Scientist: The target is the Mth938-like domain-containing protein from Sphingomonadales: MELRRDDAGQGPIVTGFAGRGFRVRDDVFPGGLLLSPVRALAWTGAPSPDELTLAVLGDLLDVEPRPEFLLLGTGAGLRQPPRAFVRELEAKGIGVEVMDSRAAARAWGVLRAEERWIVAALLPL

The starting antibody Fv, numbered sequentially along each chain, is: VH: EVQLVESGGGLVQPGGSLRLSCAASGFSVSSKPIHWVRQAPGKGLEWVGAIYLPVGDTNYADSVKGRFTISADTSKNTAYLQMNSLRAEDTAVYYCARKVRLRRGVAFLYWGQGTLVTVSS VL: DIQMTQSPSSLSASVGDRVTITCRASQVIGNRLAWYQQKPGKAPKLLIYAASSLQSGVPSRFSGSGSGTDFTLTISSLQPEDFATYYCQQLSILTYTFGQGTKVEIK

In silico complex, binder last:
Amino acid sequence: MELRRDDAGQGPIVTGFAGRGFRVRDDVFPGGLLLSPVRALAWTGAPSPDELTLAVLGDLLDVEPRPEFLLLGTGAGLRQPPRAFVRELEAKGIGVEVMDSRAAARAWGVLRAEERWIVAALLPL
Amino acid sequence: EVQLVESGGGLVQPGGSLRLSCAASGFSVSSKPIHWVRQAPGKGLEWVGAIYLPVGDTNYADSVKGRFTISADTSKNTAYLQMNSLRAEDTAVYYCARKVRLRRGVAFLYWGQGTLVTVSS
Amino acid sequence: DIQMTQSPSSLSASVGDRVTITCRASQVIGNRLAWYQQKPGKAPKLLIYAASSLQSGVPSRFSGSGSGTDFTLTISSLQPEDFATYYCQQLSILTYTFGQGTKVEIK
Repeated sequence: MELRRDDAGQGPIVTGFAGRGFRVRDDVFPGGLLLSPVRALAWTGAPSPDELTLAVLGDLLDVEPRPEFLLLGTGAGLRQPPRAFVRELEAKGIGVEVMDSRAAARAWGVLRAEERWIVAALLPL
Repeated sequence: EVQLVESGGGLVQPGGSLRLSCAASGFSVSSKPIHWVRQAPGKGLEWVGAIYLPVGDTNYADSVKGRFTISADTSKNTAYLQMNSLRAEDTAVYYCARKVRLRRGVAFLYWGQGTLVTVSS
Repeated sequence: DIQMTQSPSSLSASVGDRVTITCRASQVIGNRLAWYQQKPGKAPKLLIYAASSLQSGVPSRFSGSGSGTDFTLTISSLQPEDFATYYCQQLSILTYTFGQGTKVEIK
């Protein structure tokens, strides 16, 4: 079965964890992880959950069409992001769903299997 | 053409077990999750759970967690709902349903006809 | 889980009436809400998704509005075939909760 495509059906899937990081198919991301329907990127310089701003997401939100929500993994435990961070995303029409990073990694796979058009930012475990 | 057909409903005693089937056509269960939704007589709809392949993850409503198990046989393109330790409140019509991505969001577009499970002495 | 509260639980109206049904979520769900119609002995039928988007083949007398936590389904001019029970459903994330339903009876 050939899985090499550039559409959402062949996009990144978190398949495991490695240390504080994540396994995405054949790749290992030892720190934080950014996910879109088409790519996975190392999230270098990811801040603590309570210091999150849109700037630290880089171009993650630059997907067409606009993502339905950001799936935010807050690390080993559940932490709430700043209200301003959430409000800025909501002002762009993008929801925010917050979980610890292990839960978020699992939810990513389930949500992408249901073809939800979303992005994720996962802080290290 | 997407179709879903439930089977396996019937009468069962409290504490018993029953397995429901959801035969899918027009799509592969390995590529699209199957959801189970039930409706007690004269009552509203209740989401029961789903299976997400190929990962194999499942999610369940709290009311059935630990008693119900969802599985699939991709060679038969069929999902299953194994119901154990059945209670009278599990009496319902059980639907399988498929959630689809539409232009602006998701919704449960395709439903089977339902199969009735009656849990009674 | 996110609770969905529908109001009213039932109503009676005449053909041609404007009917409104409301749905409230226990937490913010954005626009991730659908409306379904169910007739006796049948599976639910999708009417509205993403709070306000009309599904293909659904008559234009049906409309949805709202965002966040408060949502409304409107039937602008009730027809005899609209006798049914209507459900809202949140599709915010991994679990999917329905409202308890609103039965619409036509006089």

Colleague: Every structure and binding outcome here comes from computation, with no measurement behind it.

Scientist: Should H:G105P, in CDR-H3 of the heavy chain, bind worse than the starting design?

Colleague: Yes, it is predicted to bind far worse. H:G105 only grazes target E68, yet with proline there the complex cannot be placed reliably. Glycine allows backbone angles that proline forbids, so the loop may need that freedom. We keep the start as the working design.

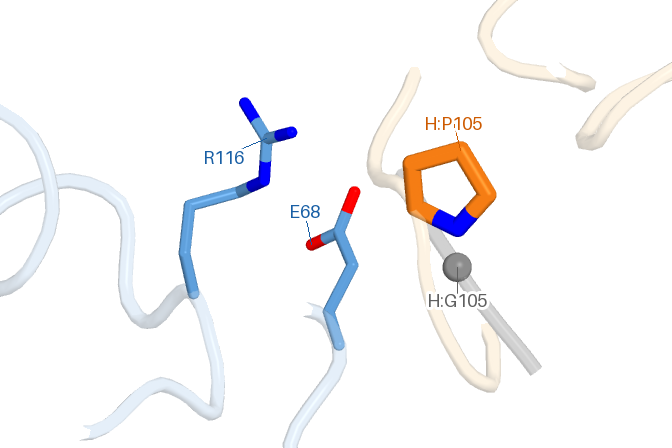
H:G105P near target E68 and R116, with the old side chain in gray, the new one in orange and target residues in blue. Throughout, dashed lines are the polar contacts of just the one model drawn; only those that persist from model to model count as bonds in the text.

Scientist: Does L:R32S, in the light chain, weaken or strengthen the association?

Colleague: It weakens it greatly in the prediction. This CDR-L1 arginine lies against target F69 and forms a salt bridge with E97, though it also sits near the positive R116. Serine has neither its reach nor its charge, which may be why no trustworthy binding arrangement emerges. The arginine stays.

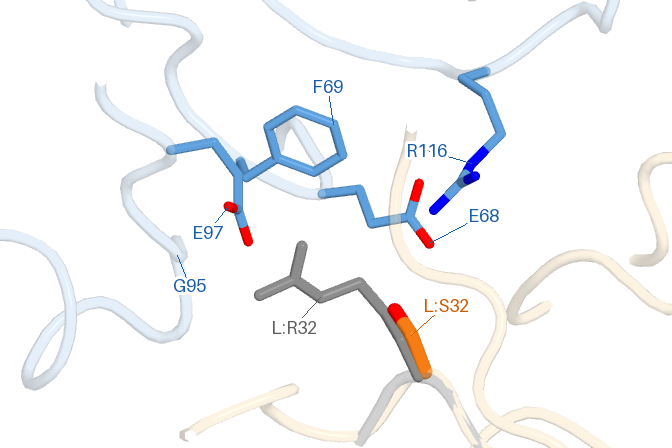
L:R32S laid onto the earlier design's pose, with target E68, F69, E97 and R116.

Scientist: If the working design acquires H:I34V, which way does binding move?

Colleague: Upward, by the prediction. Neither residue at this CDR-H1 position makes steady contact with the target. Elsewhere, H:R101 is no longer close to target R112, so a smaller side chain may let the loops settle with less repulsion, but that link is uncertain. H:I34V joins the working design.

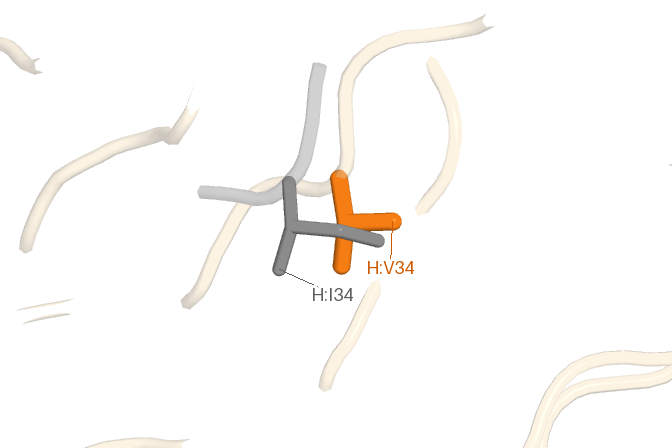
H:I34V, with no target residue close enough to be drawn.

Scientist: What would you anticipate from H:P33Y?

Colleague: A steep decline in predicted binding. The CDR-H1 proline nestles against target A113 and E114, on a helix, and the tyrosine variant has no dependable pose. The spot probably lacks room for a large aromatic ring, and proline may also hold the loop in shape. We keep proline.

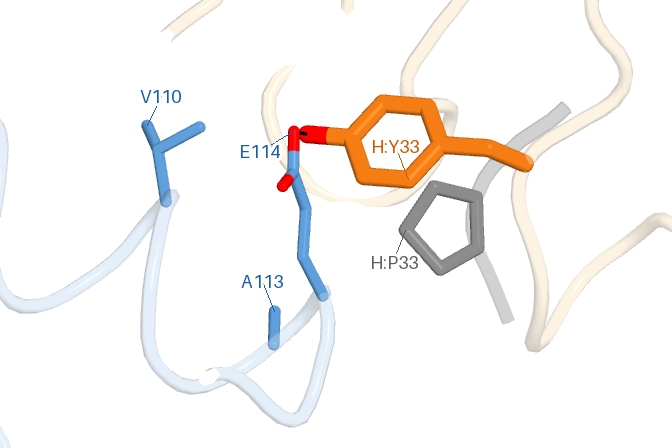
H:P33Y with target V110, A113 and E114.

Scientist: Should H:S31H bind worse than the working design?

Colleague: Yes, it is expected to. The CDR-H1 serine lightly touches target D7 and A113, whereas histidine rests against R4. Meanwhile H:R104 comes close to target R66, pairing like charges. The larger residue may shift the fit unfavorably, so serine stays.

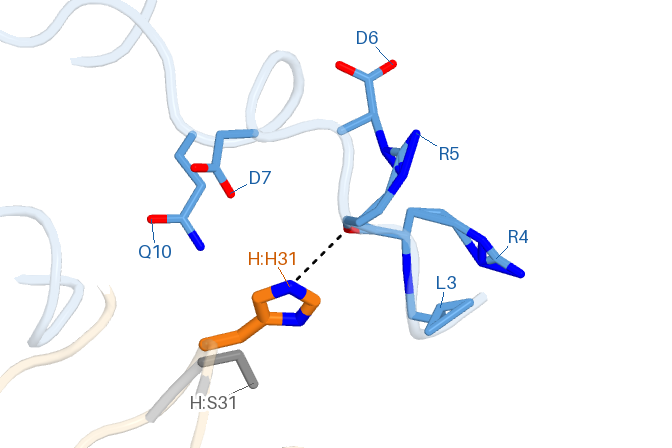
H:S31H beside target R4, D6, D7 and Q10.

Scientist: Does H:K99L strengthen or weaken the association?

Colleague: It strengthens it greatly in the model. The CDR-H3 lysine lies against target E114 and forms a salt bridge with it, but is also near the positive R116. Leucine keeps the contact with E114 without the charge. L:Y96 now also presses against E114 and gains a hydrogen bond to R116. I infer that relieving the repulsion and fitting more closely outweigh the lost salt bridge. We carry H:K99L forward.

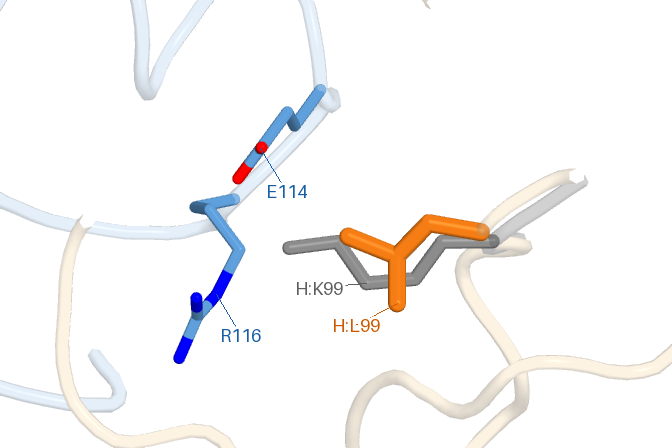
H:K99L with target E114 and R116.

Scientist: Suppose we add H:L109D. Where does binding go?

Colleague: Probably nowhere, as the prediction stays flat. Neither leucine nor aspartate at this CDR-H3 position engages the target steadily. H:Y52 gains contact with target A113 and L:R32 moves away from R116, while L:L94 loses contact with L111. These shifts may offset one another, and we leave the mutation out.

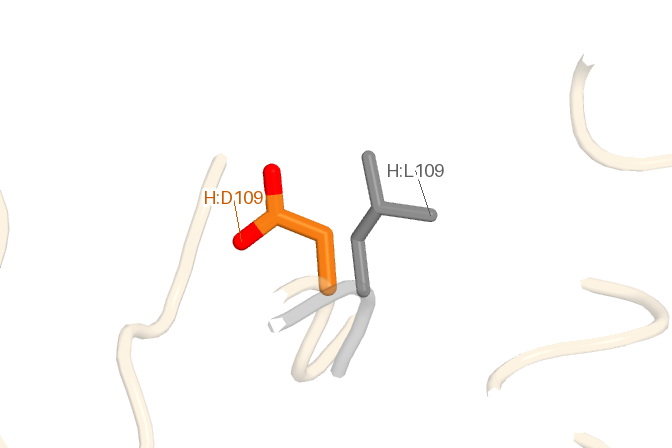
H:L109D, with no target residue within drawing range.

Scientist: What do you anticipate from L:R32S in the current working design?

Colleague: Again, a large drop in predicted binding. Here the arginine lies along target E68, F69 and E97, with its salt bridge to E97. Serine offers only a hydrogen bond to E68. It escapes the nearby charge of R116, but that apparently cannot repay the lost packing and charge pairing. We retain arginine.

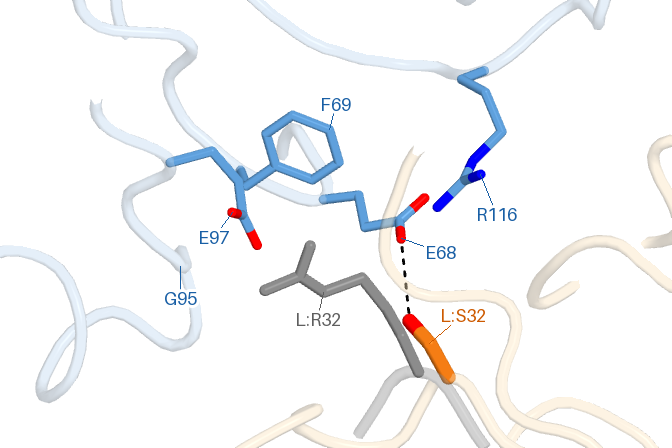
L:R32S with target E68, F69, E97 and R116.

Scientist: Should H:K32S+L:R32W bind worse than the working design?

Colleague: Yes, far worse, the prediction says. H:K32, in CDR-H1, rests against target E115 and forms a salt bridge with it, as L:R32 does with E97. The pair of mutations removes both positive charges, and no convincing complex results. Tryptophan supplies bulk but cannot form a salt bridge. Since they change together, we cannot divide the blame, and neither is kept.

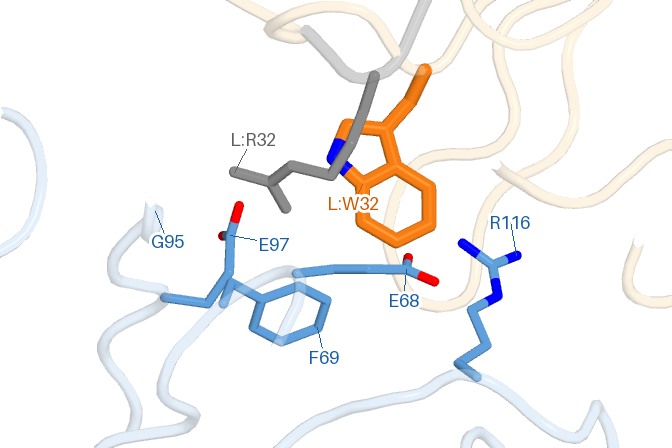
The L:R32W mutation of this pair, with target E68, F69, E97 and R116.

Scientist: Does L:L94I weaken or strengthen the association?

Colleague: It does neither in the prediction. This CDR-L3 leucine sits against target A107, V110 and L111, a nonpolar face of the helix. Isoleucine keeps A107 and L111 but loses V110. The patch seems to accept either branched hydrophobic shape, and leucine stays.

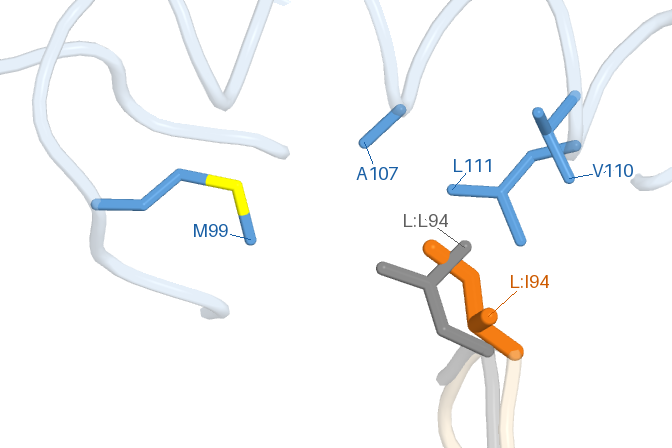
L:L94I with target M99, A107, V110 and L111.

Scientist: If the working design takes on H:H35R, which direction does binding move?

Colleague: Downward, according to the model. The CDR-H1 histidine now only brushes target E114, while arginine lies against it and forms a salt bridge. However, H:P33 loses contact with E114, and L:L94 with L111. The long side chain may crowd its neighbors out of place. As with H:K99, a salt bridge to E114 does not ensure a better prediction. We keep histidine.

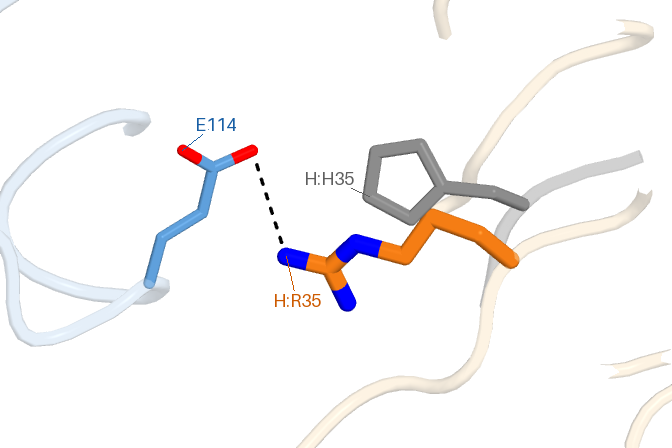
H:H35R beside target E114.

Scientist: What would you anticipate from H:L109D+L:N31F?

Colleague: Essentially no change in predicted binding. Position H:109 again stays out of steady contact. In CDR-L1, L:N31 has no lasting partner on the target, and phenylalanine just skims G93. So light a touch probably adds little, and we adopt neither mutation.

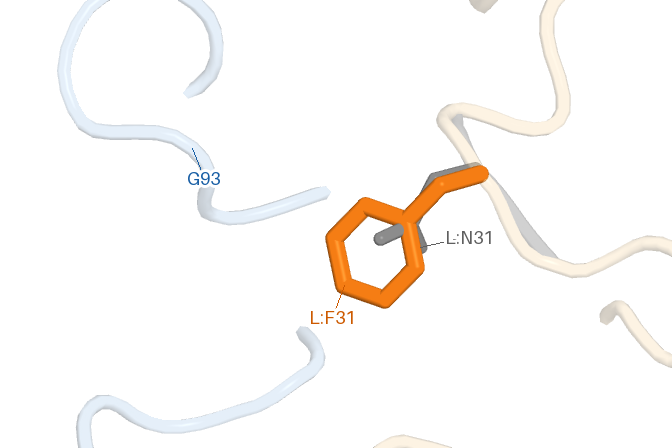
The L:N31F mutation of this pair, near target G93.

Scientist: Should H:R103G+L:N31F bind worse than the working design?

Colleague: No, it is predicted to bind better. Neither arginine nor glycine at H:103, in CDR-H3, contacts the target steadily, but the neighboring H:R104 now settles against target P65 and R66 and hydrogen bonds to the R66 backbone. L:F31 rests against target E68, which asparagine did not. Glycine may free the loop to position H:R104, although it is not tested alone. Both mutations enter the working design.

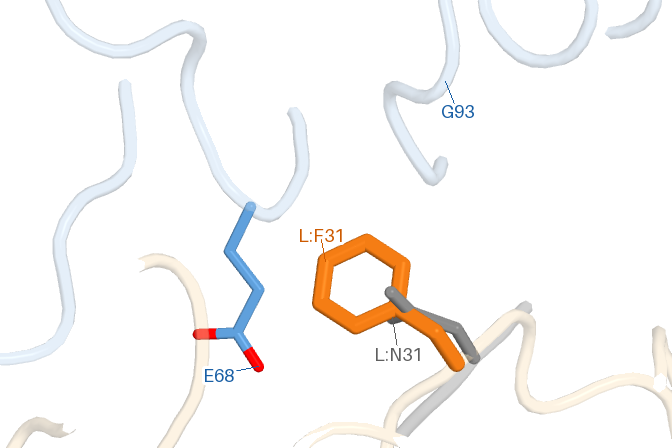
The L:N31F mutation of this pair, with target E68 and G93.

Scientist: Does L:F31L strengthen or weaken the association?

Colleague: Neither, as modelled. Phenylalanine touches target E68, while leucine has no steady contact. The ring therefore looks dispensable, which suggests that the previous gain owes more to the CDR-H3 change, without proving it. Phenylalanine stays.

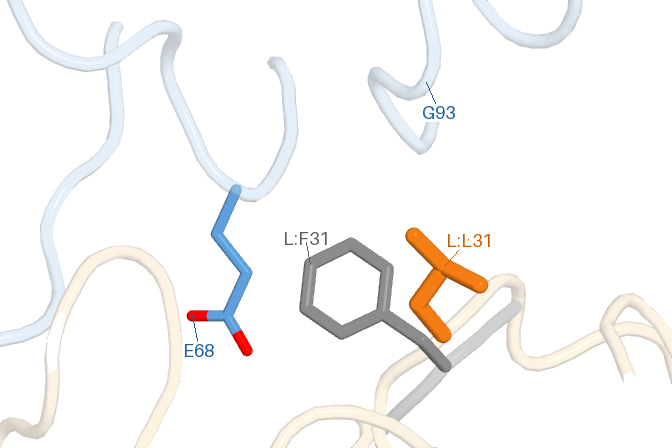
L:F31L with target E68 and G93.

Scientist: And if we introduce H:V55I, which way does binding go?

Colleague: Most likely it stays level in the prediction. The CDR-H2 valine meets target I13, G109 and V110. Isoleucine keeps G109 and V110 but loses I13, so the extra carbon seems to buy nothing on this nonpolar surface. We keep valine.

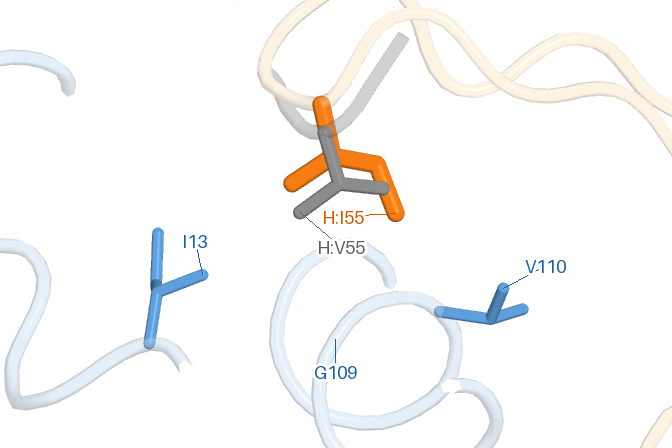
H:V55I with target I13, G109 and V110.

Scientist: Which design is best overall?

Colleague: The one carrying H:I34V+H:K99L+H:R103G+L:N31F. It is predicted to bind far better than the start, with a confidently modelled interface. Its sequence is: VH: EVQLVESGGGLVQPGGSLRLSCAASGFSVSSKPVHWVRQAPGKGLEWVGAIYLPVGDTNYADSVKGRFTISADTSKNTAYLQMNSLRAEDTAVYYCARLVRLGRGVAFLYWGQGTLVTVSS VL: DIQMTQSPSSLSASVGDRVTITCRASQVIGFRLAWYQQKPGKAPKLLIYAASSLQSGVPSRFSGSGSGTDFTLTISSLQPEDFATYYCQQLSILTYTFGQGTKVEIK

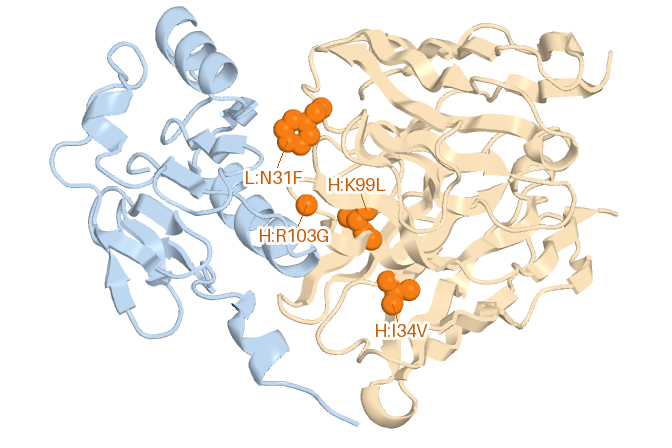
The final complex, with the target in pale blue, the binder in pale orange and side chains that differ from the start as orange spheres.

Scientist: So what does this target want from a binder?

Colleague: The predictions favor nonpolar contact along the helix that bears target V110, L111 and A113. H:P33, H:Y52, H:P54, H:V55, L:I93 and L:L94 supply it. Isoleucine is tolerated at H:55 and L:94, but H:33 favors compact proline over tyrosine.

Around target E114 and R116, they favor uncharged partners: leucine at H:99, tyrosine at L:96 to hydrogen bond with both, and the backbones of L:L91 and L:S92 to meet R116. Positive charge suits other sites, above all L:R32, whose long side chain reaches F69 and E97. H:K32 pairs with target E115 and H:D57 with R106, though neither is tested alone.

In CDR-H3, the predictions favor keeping glycine at H:105 and, less certainly, at H:103, with H:R104 bonding to the target backbone around R66. In CDR-H1, they favor the smaller serine at H:31 and valine at H:34. They argue against proline at H:105, shortening L:R32, and placing lysine at H:99 or arginine at H:35 simply to pair with E114.